The surface covered by the binder lay mostly on the loops of an ABC transporter permease from Bacillaceae. It comprised the largely hydrophobic N-terminal segment, a second loop bearing charged side chains, and a few neighbouring residues.

The target sequence was: MGIRFLGLTTGPFRVPSKVSGDPVGTNPDIVLVEVMNPTHTDLEAEFFADFGTEPGSPLTHVFPSGVITFPADSLITLAVPVTFVPGQVVRVSMTGDVRRNGTLLEVEVIGIRSSDDMNEPTMFFRHHDLFPTNNITRPTLGGASSNGQWKFISK

The starting design, a 92-residue minibinder, was: SKAEYYRRRIVRELERNVEEAERDPDTIVRIWASFLDESSDEDDQYLVVIVFTDELERLLRRHPELLSPRMREILRELQYARGIARRNLAHQ

The two are predicted to dock like this:
Amino acid sequence: MGIRFLGLTTGPFRVPSKVSGDPVGTNPDIVLVEVMNPTHTDLEAEFFADFGTEPGSPLTHVFPSGVITFPADSLITLAVPVTFVPGQVVRVSMTGDVRRNGTLLEVEVIGIRSSDDMNEPTMFFRHHDLFPTNNITRPTLGGASSNGQWKFISK
Amino acid sequence: SKAEYYRRRIVRELERNVEEAERDPDTIVRIWASFLDESSDEDDQYLVVIVFTDELERLLRRHPELLSPRMREILRELQYARGIARRNLAHQ
């Protein structure tokens, strides 16, 4: 049992199958978090992801991003360190200098196909799509199933 | 004040549960969750985080026997949450 944190969340969204007729393995598989700091002050936030694959099974908790500093007047893009597959239901959450009204950091969450970098329209959350939650929990060391760290995406 | 309202209630609940918290530090997590769940107002929730963390620190000074590896982990998590809460309330 861990401390529940306050923040914003996408709520659950499903990773769709590839478009009919597209090659096998071209489903959306990467989730990005795009963070803009439009203020004149360095701000901080931490990002979380969890997902379910099978109904009735416990959620998988990705190891959190850790606290990231977002320099004033900047854009940083992060990738959830999971390659997702069709049918998984994903939730991305965030704490820190993120408010629902967008007066601090401004965030969007998007899914892409790693095969061609195309955005997935059904995995798209503007800041106003995010809603408050008090159900953000840090995984314990033994409970984390993430294979790596959240990656900063250049360009 | 609203902070005083929460403080009095949190102190009471923490002191009532010292013996149980010694046996099971996750008692503190359950108490914290109950206060957090009382209001759906974001600012109230941030205020609860600040007040609860402050009072837990005070409790642990009064009852150092409660300091265990698990309790230190709980405190560290709450201290982190307090920093977030302070910044969010200051930016209103």
């Amino acid at each position: 049992m861990g401390i529940r944190f306050l923040g914003l969340t996408t709520g659950p969204f499903r990773v769709p199958s590839k478009v009919s007729g597209d090659p096998v393995g071209t489903n959306p598989d990467i989730v990005l978090v795009e963070v803009m700091n439009p203020t004149h002050t360095d701000l901080e936030a931490e990002f979380f992801a969890d997902f379910g694959t099978e109904p009735g099974s416990p959620l998988t908790h990705v190891f959190p991003s850790g606290v990231i500093t977002f320099p004033a007047d900047s854009l940083i893009t992060l990738a959830v360190p999971v390659t997702f597959v069709p049918g998984q239901v994903v939730r991305v959450s965030m704490t820190g200098d993120v408010r629902r009204n967008g007066t601090l950091l401004e965030v969007e969450v998007i899914g892409i196909r790693s095969s061609d970098d195309m955005n997935e329209p059904t995995m798209f959350f503007r800041h106003h799509d995010l809603f408050p939650t008090n159900n953000i929990t840090r995984p314990t060391l033994g409970g984390a199933s993430s294979n790596g760290q959240w990656k900063f995406i250049s360009k | 004040s609203k902070a005083e309202y929460y403080r009095r209630r949190i102190v009471r609940e923490l002191e009532r549960n010292v013996e149980e918290a010694e046996r099971d530090p996750d008692t503190i997590v359950r108490i914290w969750a109950s206060f957090l769940d009382e209001s759906s107002d974001e600012d109230d929730q941030y205020l609860v985080v600040i007040v609860f963390t402050d009072e837990l620190e005070r409790l642990l000074r009064r009852h150092p026997e409660l300091l265990s590896p698990r309790m230190r982990e709980i405190l560290r998590e709450l201290q982190y949450a307090r920093g977030i809460a302070r910044r969010n309330l200051a930016h209103q």

The binder's second and fourth helices lay against target residues Met1 to Leu6, with some help from the third, and the fourth continued to the target loop around Gly96 to Arg99. All structures, and all judgements of whether a swap strengthened, weakened or maintained binding, were computed rather than measured.

When the binder underwent Tyr46Asn, in its third helix, the complex was predicted to form more readily. Both side chains touched target Leu6, so that contact did not require an aromatic ring. Elsewhere, binder Ile84 shifted from target Gly96 to Thr95 and binder His91 reached target Arg99, while binder Asp26 and Leu36 left target Met1 and Leu6, respectively. These mixed changes offered no clear explanation. The variant became the working design.

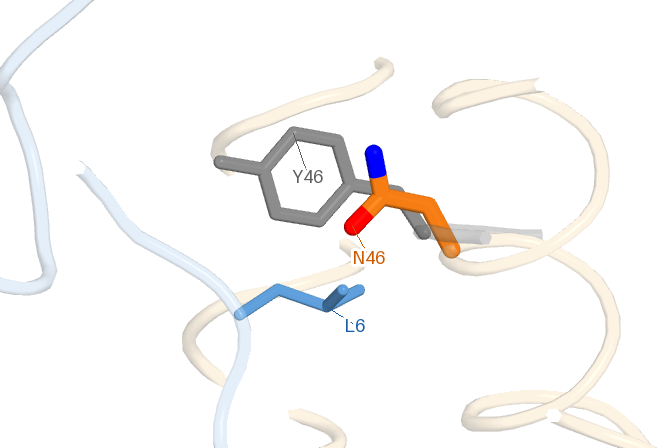
Tyr46Asn beside target Leu6, with the old side chain in gray, the new one in orange and the target in blue. Dashes in these pictures mark polar contacts in a single prediction; the text goes by what most predictions agree on, which may be fewer bonds.

Pairing Ala33Asp in the second helix with Asn88His in the fourth merited a look, because it impaired predicted binding. Ala33 had only grazed target Arg4, whereas aspartate formed a salt bridge and a backbone hydrogen bond with it. His88 added a hydrogen bond to the backbone of target Gly96. The new bonds did not explain the decline, and the pair was set aside.

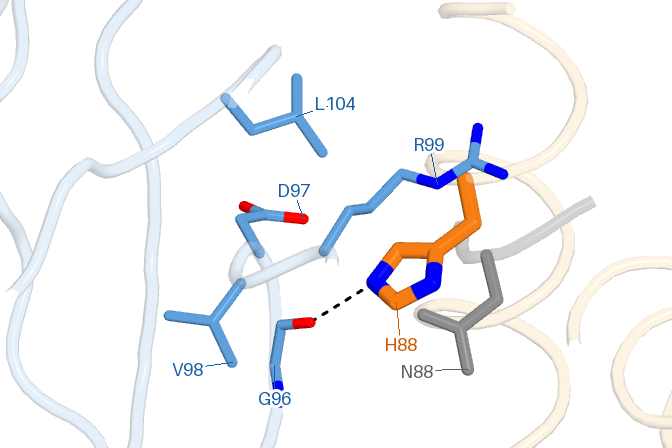
Asn88His with target Gly96, Asp97, Val98, Arg99 and Leu104.

With Asn88His alone, computed binding stayed about where it was. Histidine kept the backbone hydrogen bond to target Arg99 and rested against that residue, but exchanged asparagine's other hydrogen bond to it for one to the target's Gly96 backbone. This apparently even trade implicated Ala33Asp in the preceding loss, perhaps because position 33 had little room. The working design was unchanged.

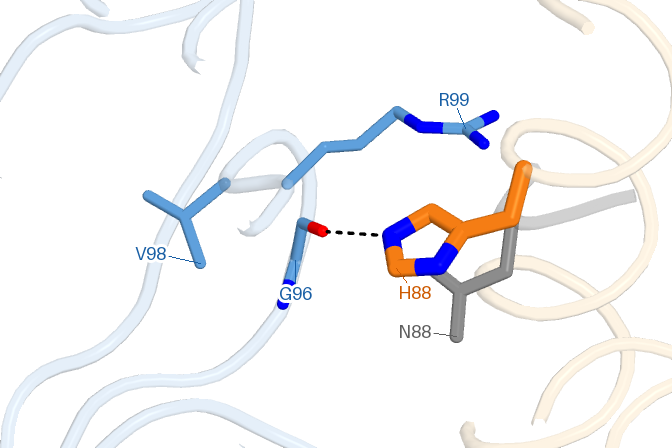
Asn88His with target Gly96, Val98 and Arg99.

When the binder took on Trp32Lys and Ile74Asp, the complex was expected to form far less readily. Trp32, in the second helix, had lain against target Ile3 and Arg4, and Ile74, in the fourth, had brushed the same isoleucine. The variant could not be placed reliably on the target and was dropped. Two charges probably made poor neighbours for this hydrophobic side chain, although their effects could not be separated.

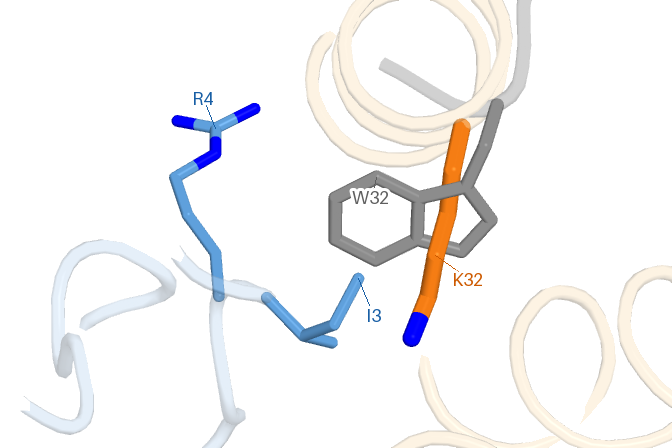
Trp32Lys with target Ile3 and Arg4.

The fourth-helix swaps Tyr80Leu and Arg87Ala were of interest because together they greatly impaired modelled binding. Tyr80 had set its ring against target Phe5 and Val67 and hydrogen-bonded to target Glu46 and Thr95, while Arg87 had formed a salt bridge with target Asp97. No dependable arrangement of the complex emerged. Leucine and alanine could supply none of those polar side-chain bonds, a plausible cause of the loss, and neither was kept.

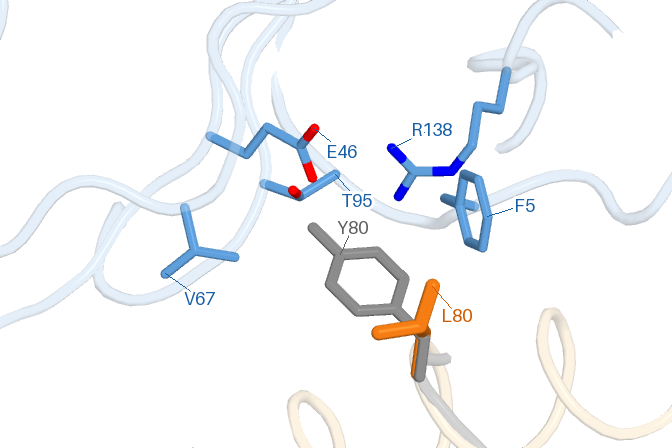
Tyr80Leu, overlaid on the earlier design's pose, with target Phe5, Glu46, Val67, Thr95 and Arg138.

What happened to predicted binding with Trp32Tyr and Asn88His was that it rose. Tyr32 kept an aromatic ring against target Ile3 and hydrogen-bonded to the backbone of target Arg4, while His88 again engaged target Gly96 and Arg99. Binder Leu36 also gained contact with target Arg4 and Leu6. Since Asn88His alone had been neutral, the gain probably came from the tyrosine, by itself or in concert with the histidine; its smaller ring may have let the second helix settle better. Both swaps entered the working design.

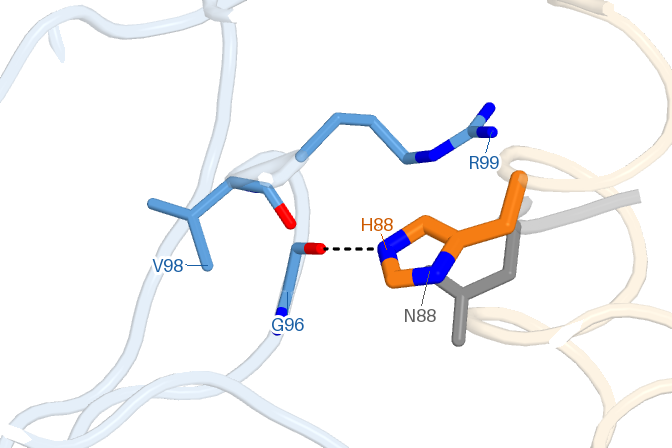
The Asn88His swap of this pair, beside target Gly96, Val98 and Arg99.

With Arg12Glu in the binder's first helix, the complex was predicted to form about as readily as before. Neither side chain made a lasting contact with the target, which presumably explained why even a charge reversal was tolerated. The swap was not retained.

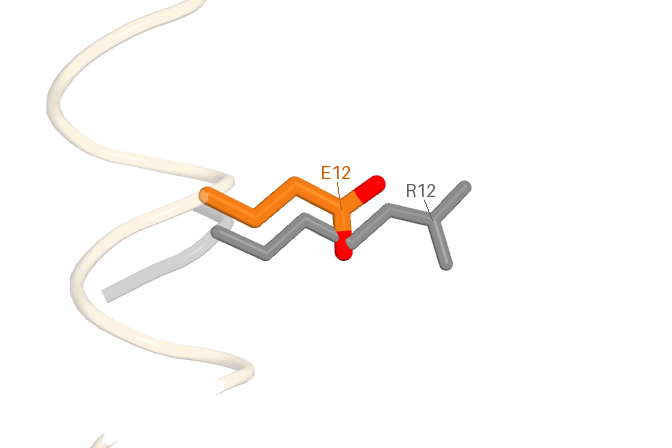
Arg12Glu, with no target residue near enough to be drawn.

Asp37Glu in the second helix, combined with Ile84Met in the fourth, deserved attention because it weakened computed binding. Glu37 preserved the salt bridge to target Arg4, and Met84 the contact with target Gly96. Binder Arg87 gained a salt bridge to target Glu44, but binder Leu36 lost touch with target Arg4, and binder His88 lost its hydrogen bond to Gly96. The longer side chains may have disturbed their neighbours, though neither could be blamed individually. The working design stood.

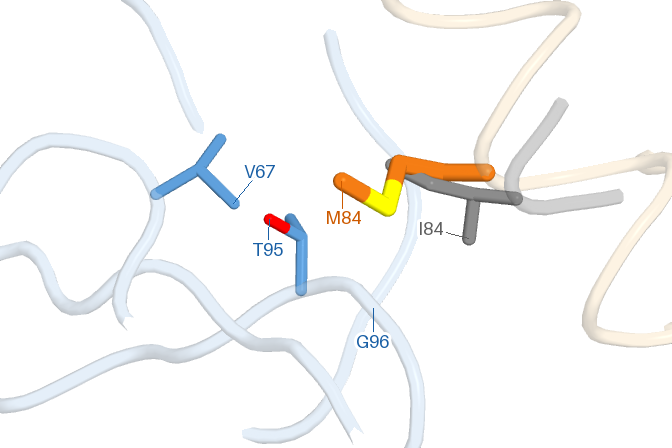
Ile84Met with target Val67, Thr95 and Gly96.

With Arg70Glu and Glu77Asp, both in the fourth helix, modelled binding went up. Arg70 had hydrogen-bonded to the backbone of target Met1, whereas Glu70 found no regular partner. Asp77 gave up glutamate's hydrogen bond to the target's Ile3 backbone, stayed against target Ile3 and Phe5, and formed a salt bridge with target Arg138. Binder Ala33 also gained a backbone hydrogen bond to target Arg4. The shorter acid may have been better placed to meet Arg138, but neither swap was tested alone. Both were carried forward.

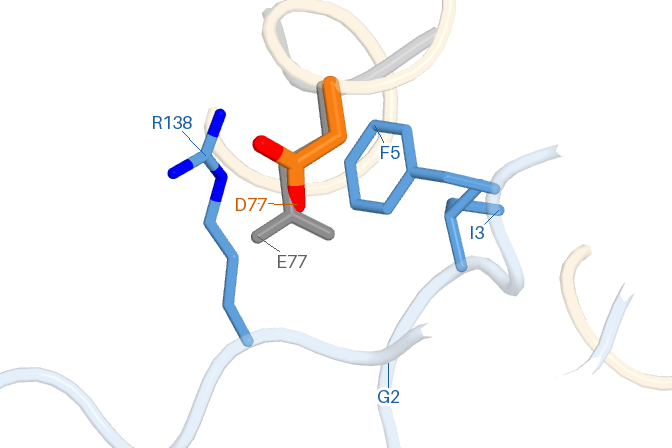
Glu77Asp with target Gly2, Ile3, Phe5 and Arg138.

When the binder underwent Asp37Pro, the complex was expected to form much less readily. The salt bridge to target Arg4 vanished, and proline made no consistent contact in its place. Binder Tyr32 and Ala33 lost their hydrogen bonds to that arginine as well. Proline, lacking both a charge and a backbone amide hydrogen, may have distorted the second helix besides removing an ion pair. Asp37 was retained.

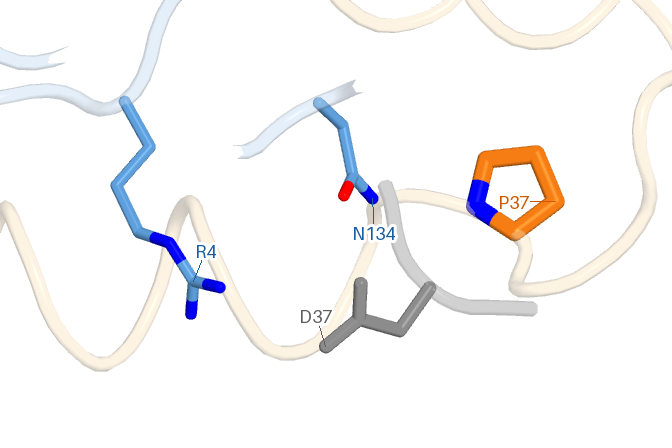
Asp37Pro with target Arg4 and Asn134.

Val29Glu in the second helix and His91Trp in the fourth were worth examining, because together they lowered predicted binding. Val29 had covered target Met1 and Ile3; glutamate left Met1 and touched target Gly2 and Ile3. Trp91, like histidine, met target Leu104, while binder His88 no longer rested against target Arg99. A charge beside the hydrophobic N-terminal residues was a possible cause, though the pair alone could not establish it. The variant was discarded.

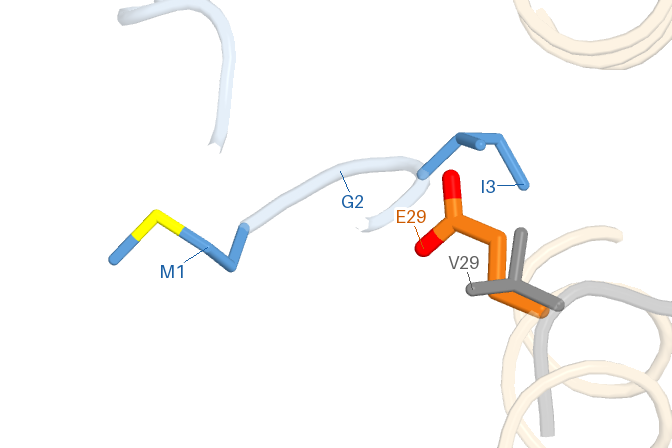
Val29Glu with target Met1, Gly2 and Ile3.

What happened to computed binding with Ala33Arg was that it fell sharply. The new arginine hydrogen-bonded to target Asn135 and the backbone of target Asn134, but brought a positive charge close to target Arg4. Alanine's backbone hydrogen bond disappeared, as did the salt bridges from binder Asp37 and Asp77 to target Arg4 and Arg138. Repulsion probably contributed, yet aspartate had also appeared unfavorable here, suggesting that the site suited a small, uncharged residue. Alanine stayed.

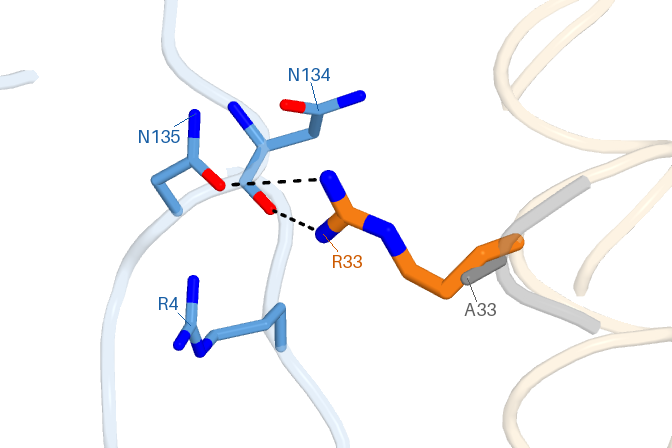
Ala33Arg with target Arg4, Asn134 and Asn135.

Once the second helix carried Leu36Lys, the complex was predicted to form far less readily. Leucine had nestled against target Leu6 and Asn134, whereas the lysine variant had no trustworthy placement from which to read contacts. The cost of burying a charge beside Leu6 was a likely reason, and the swap was rejected.

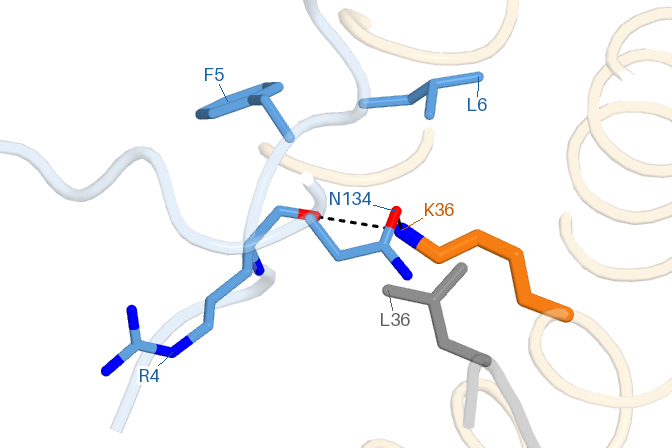
Leu36Lys with target Arg4, Phe5, Leu6 and Asn134.

His91Trp alone was informative because it scarcely moved modelled binding. Either ring lay against target Leu104. Binder His88 again lost its packing with target Arg99, while binder Tyr80 gained a hydrogen bond to target Thr95. This tolerance pointed to Val29Glu as the likelier source of the loss when the two were combined. The working design kept His91.

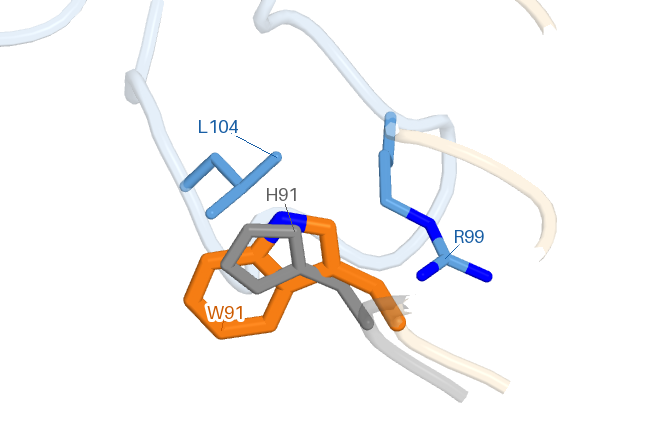
His91Trp with target Arg99 and Leu104.

With Asp26Leu, in the second helix, predicted binding essentially stayed put. Aspartate had leaned on target Met1, and leucine only skimmed it, so the added hydrophobic surface seemingly went unused. The swap was not adopted.

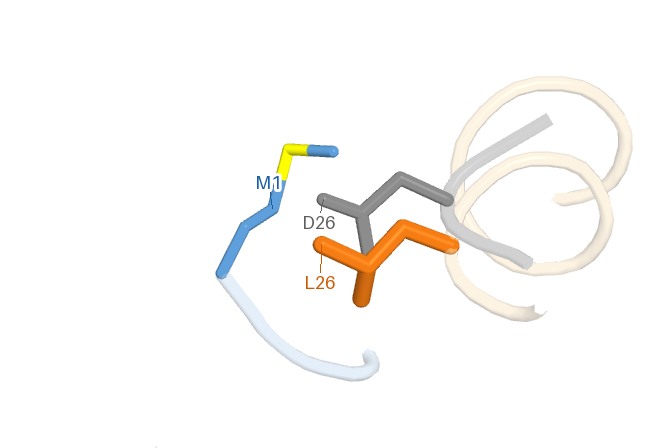
Asp26Leu with target Met1.

The best design overall was therefore the one reached with Arg70Glu and Glu77Asp, which also carried Trp32Tyr, Tyr46Asn and Asn88His. It was predicted to bind far better than the starting design, and its interface was modelled with confidence.

Its sequence was: SKAEYYRRRIVRELERNVEEAERDPDTIVRIYASFLDESSDEDDQNLVVIVFTDELERLLRRHPELLSPEMREILRDLQYARGIARRHLAHQ

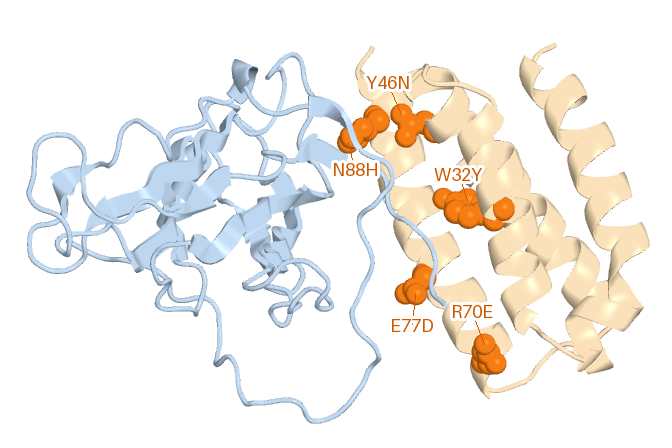
The whole final complex, with the target in pale blue, the binder in pale orange and the side chains that differ from the start as orange spheres.

Taken together, the predictions favored a binder that met the target's N-terminal segment with hydrophobic side chains and paired the charges around it. On the second helix, this meant a nonpolar residue at 29, an aromatic at 32 (preferably tyrosine), a small alanine at 33, leucine at 36 against target Leu6, and aspartate at 37 facing target Arg4. On the fourth helix, where the evidence came from paired swaps, they favored a hydrophobic residue at 74, aspartate at 77 near target Arg138 (accompanied by glutamate at 70), tyrosine at 80 spanning target Phe5 and Glu46, and arginine at 87 opposite target Asp97. Asparagine was preferred to tyrosine at binder position 46, while positions 12, 26, 88 and 91 tolerated the alternatives tried. The changes to avoid were charges at the hydrophobic positions, bulk or charge at 33, proline at 37, and the joint removal of Tyr80 and Arg87. Added hydrogen bonds and salt bridges did not by themselves ensure better predicted binding, particularly when existing contacts around target Arg4 were lost.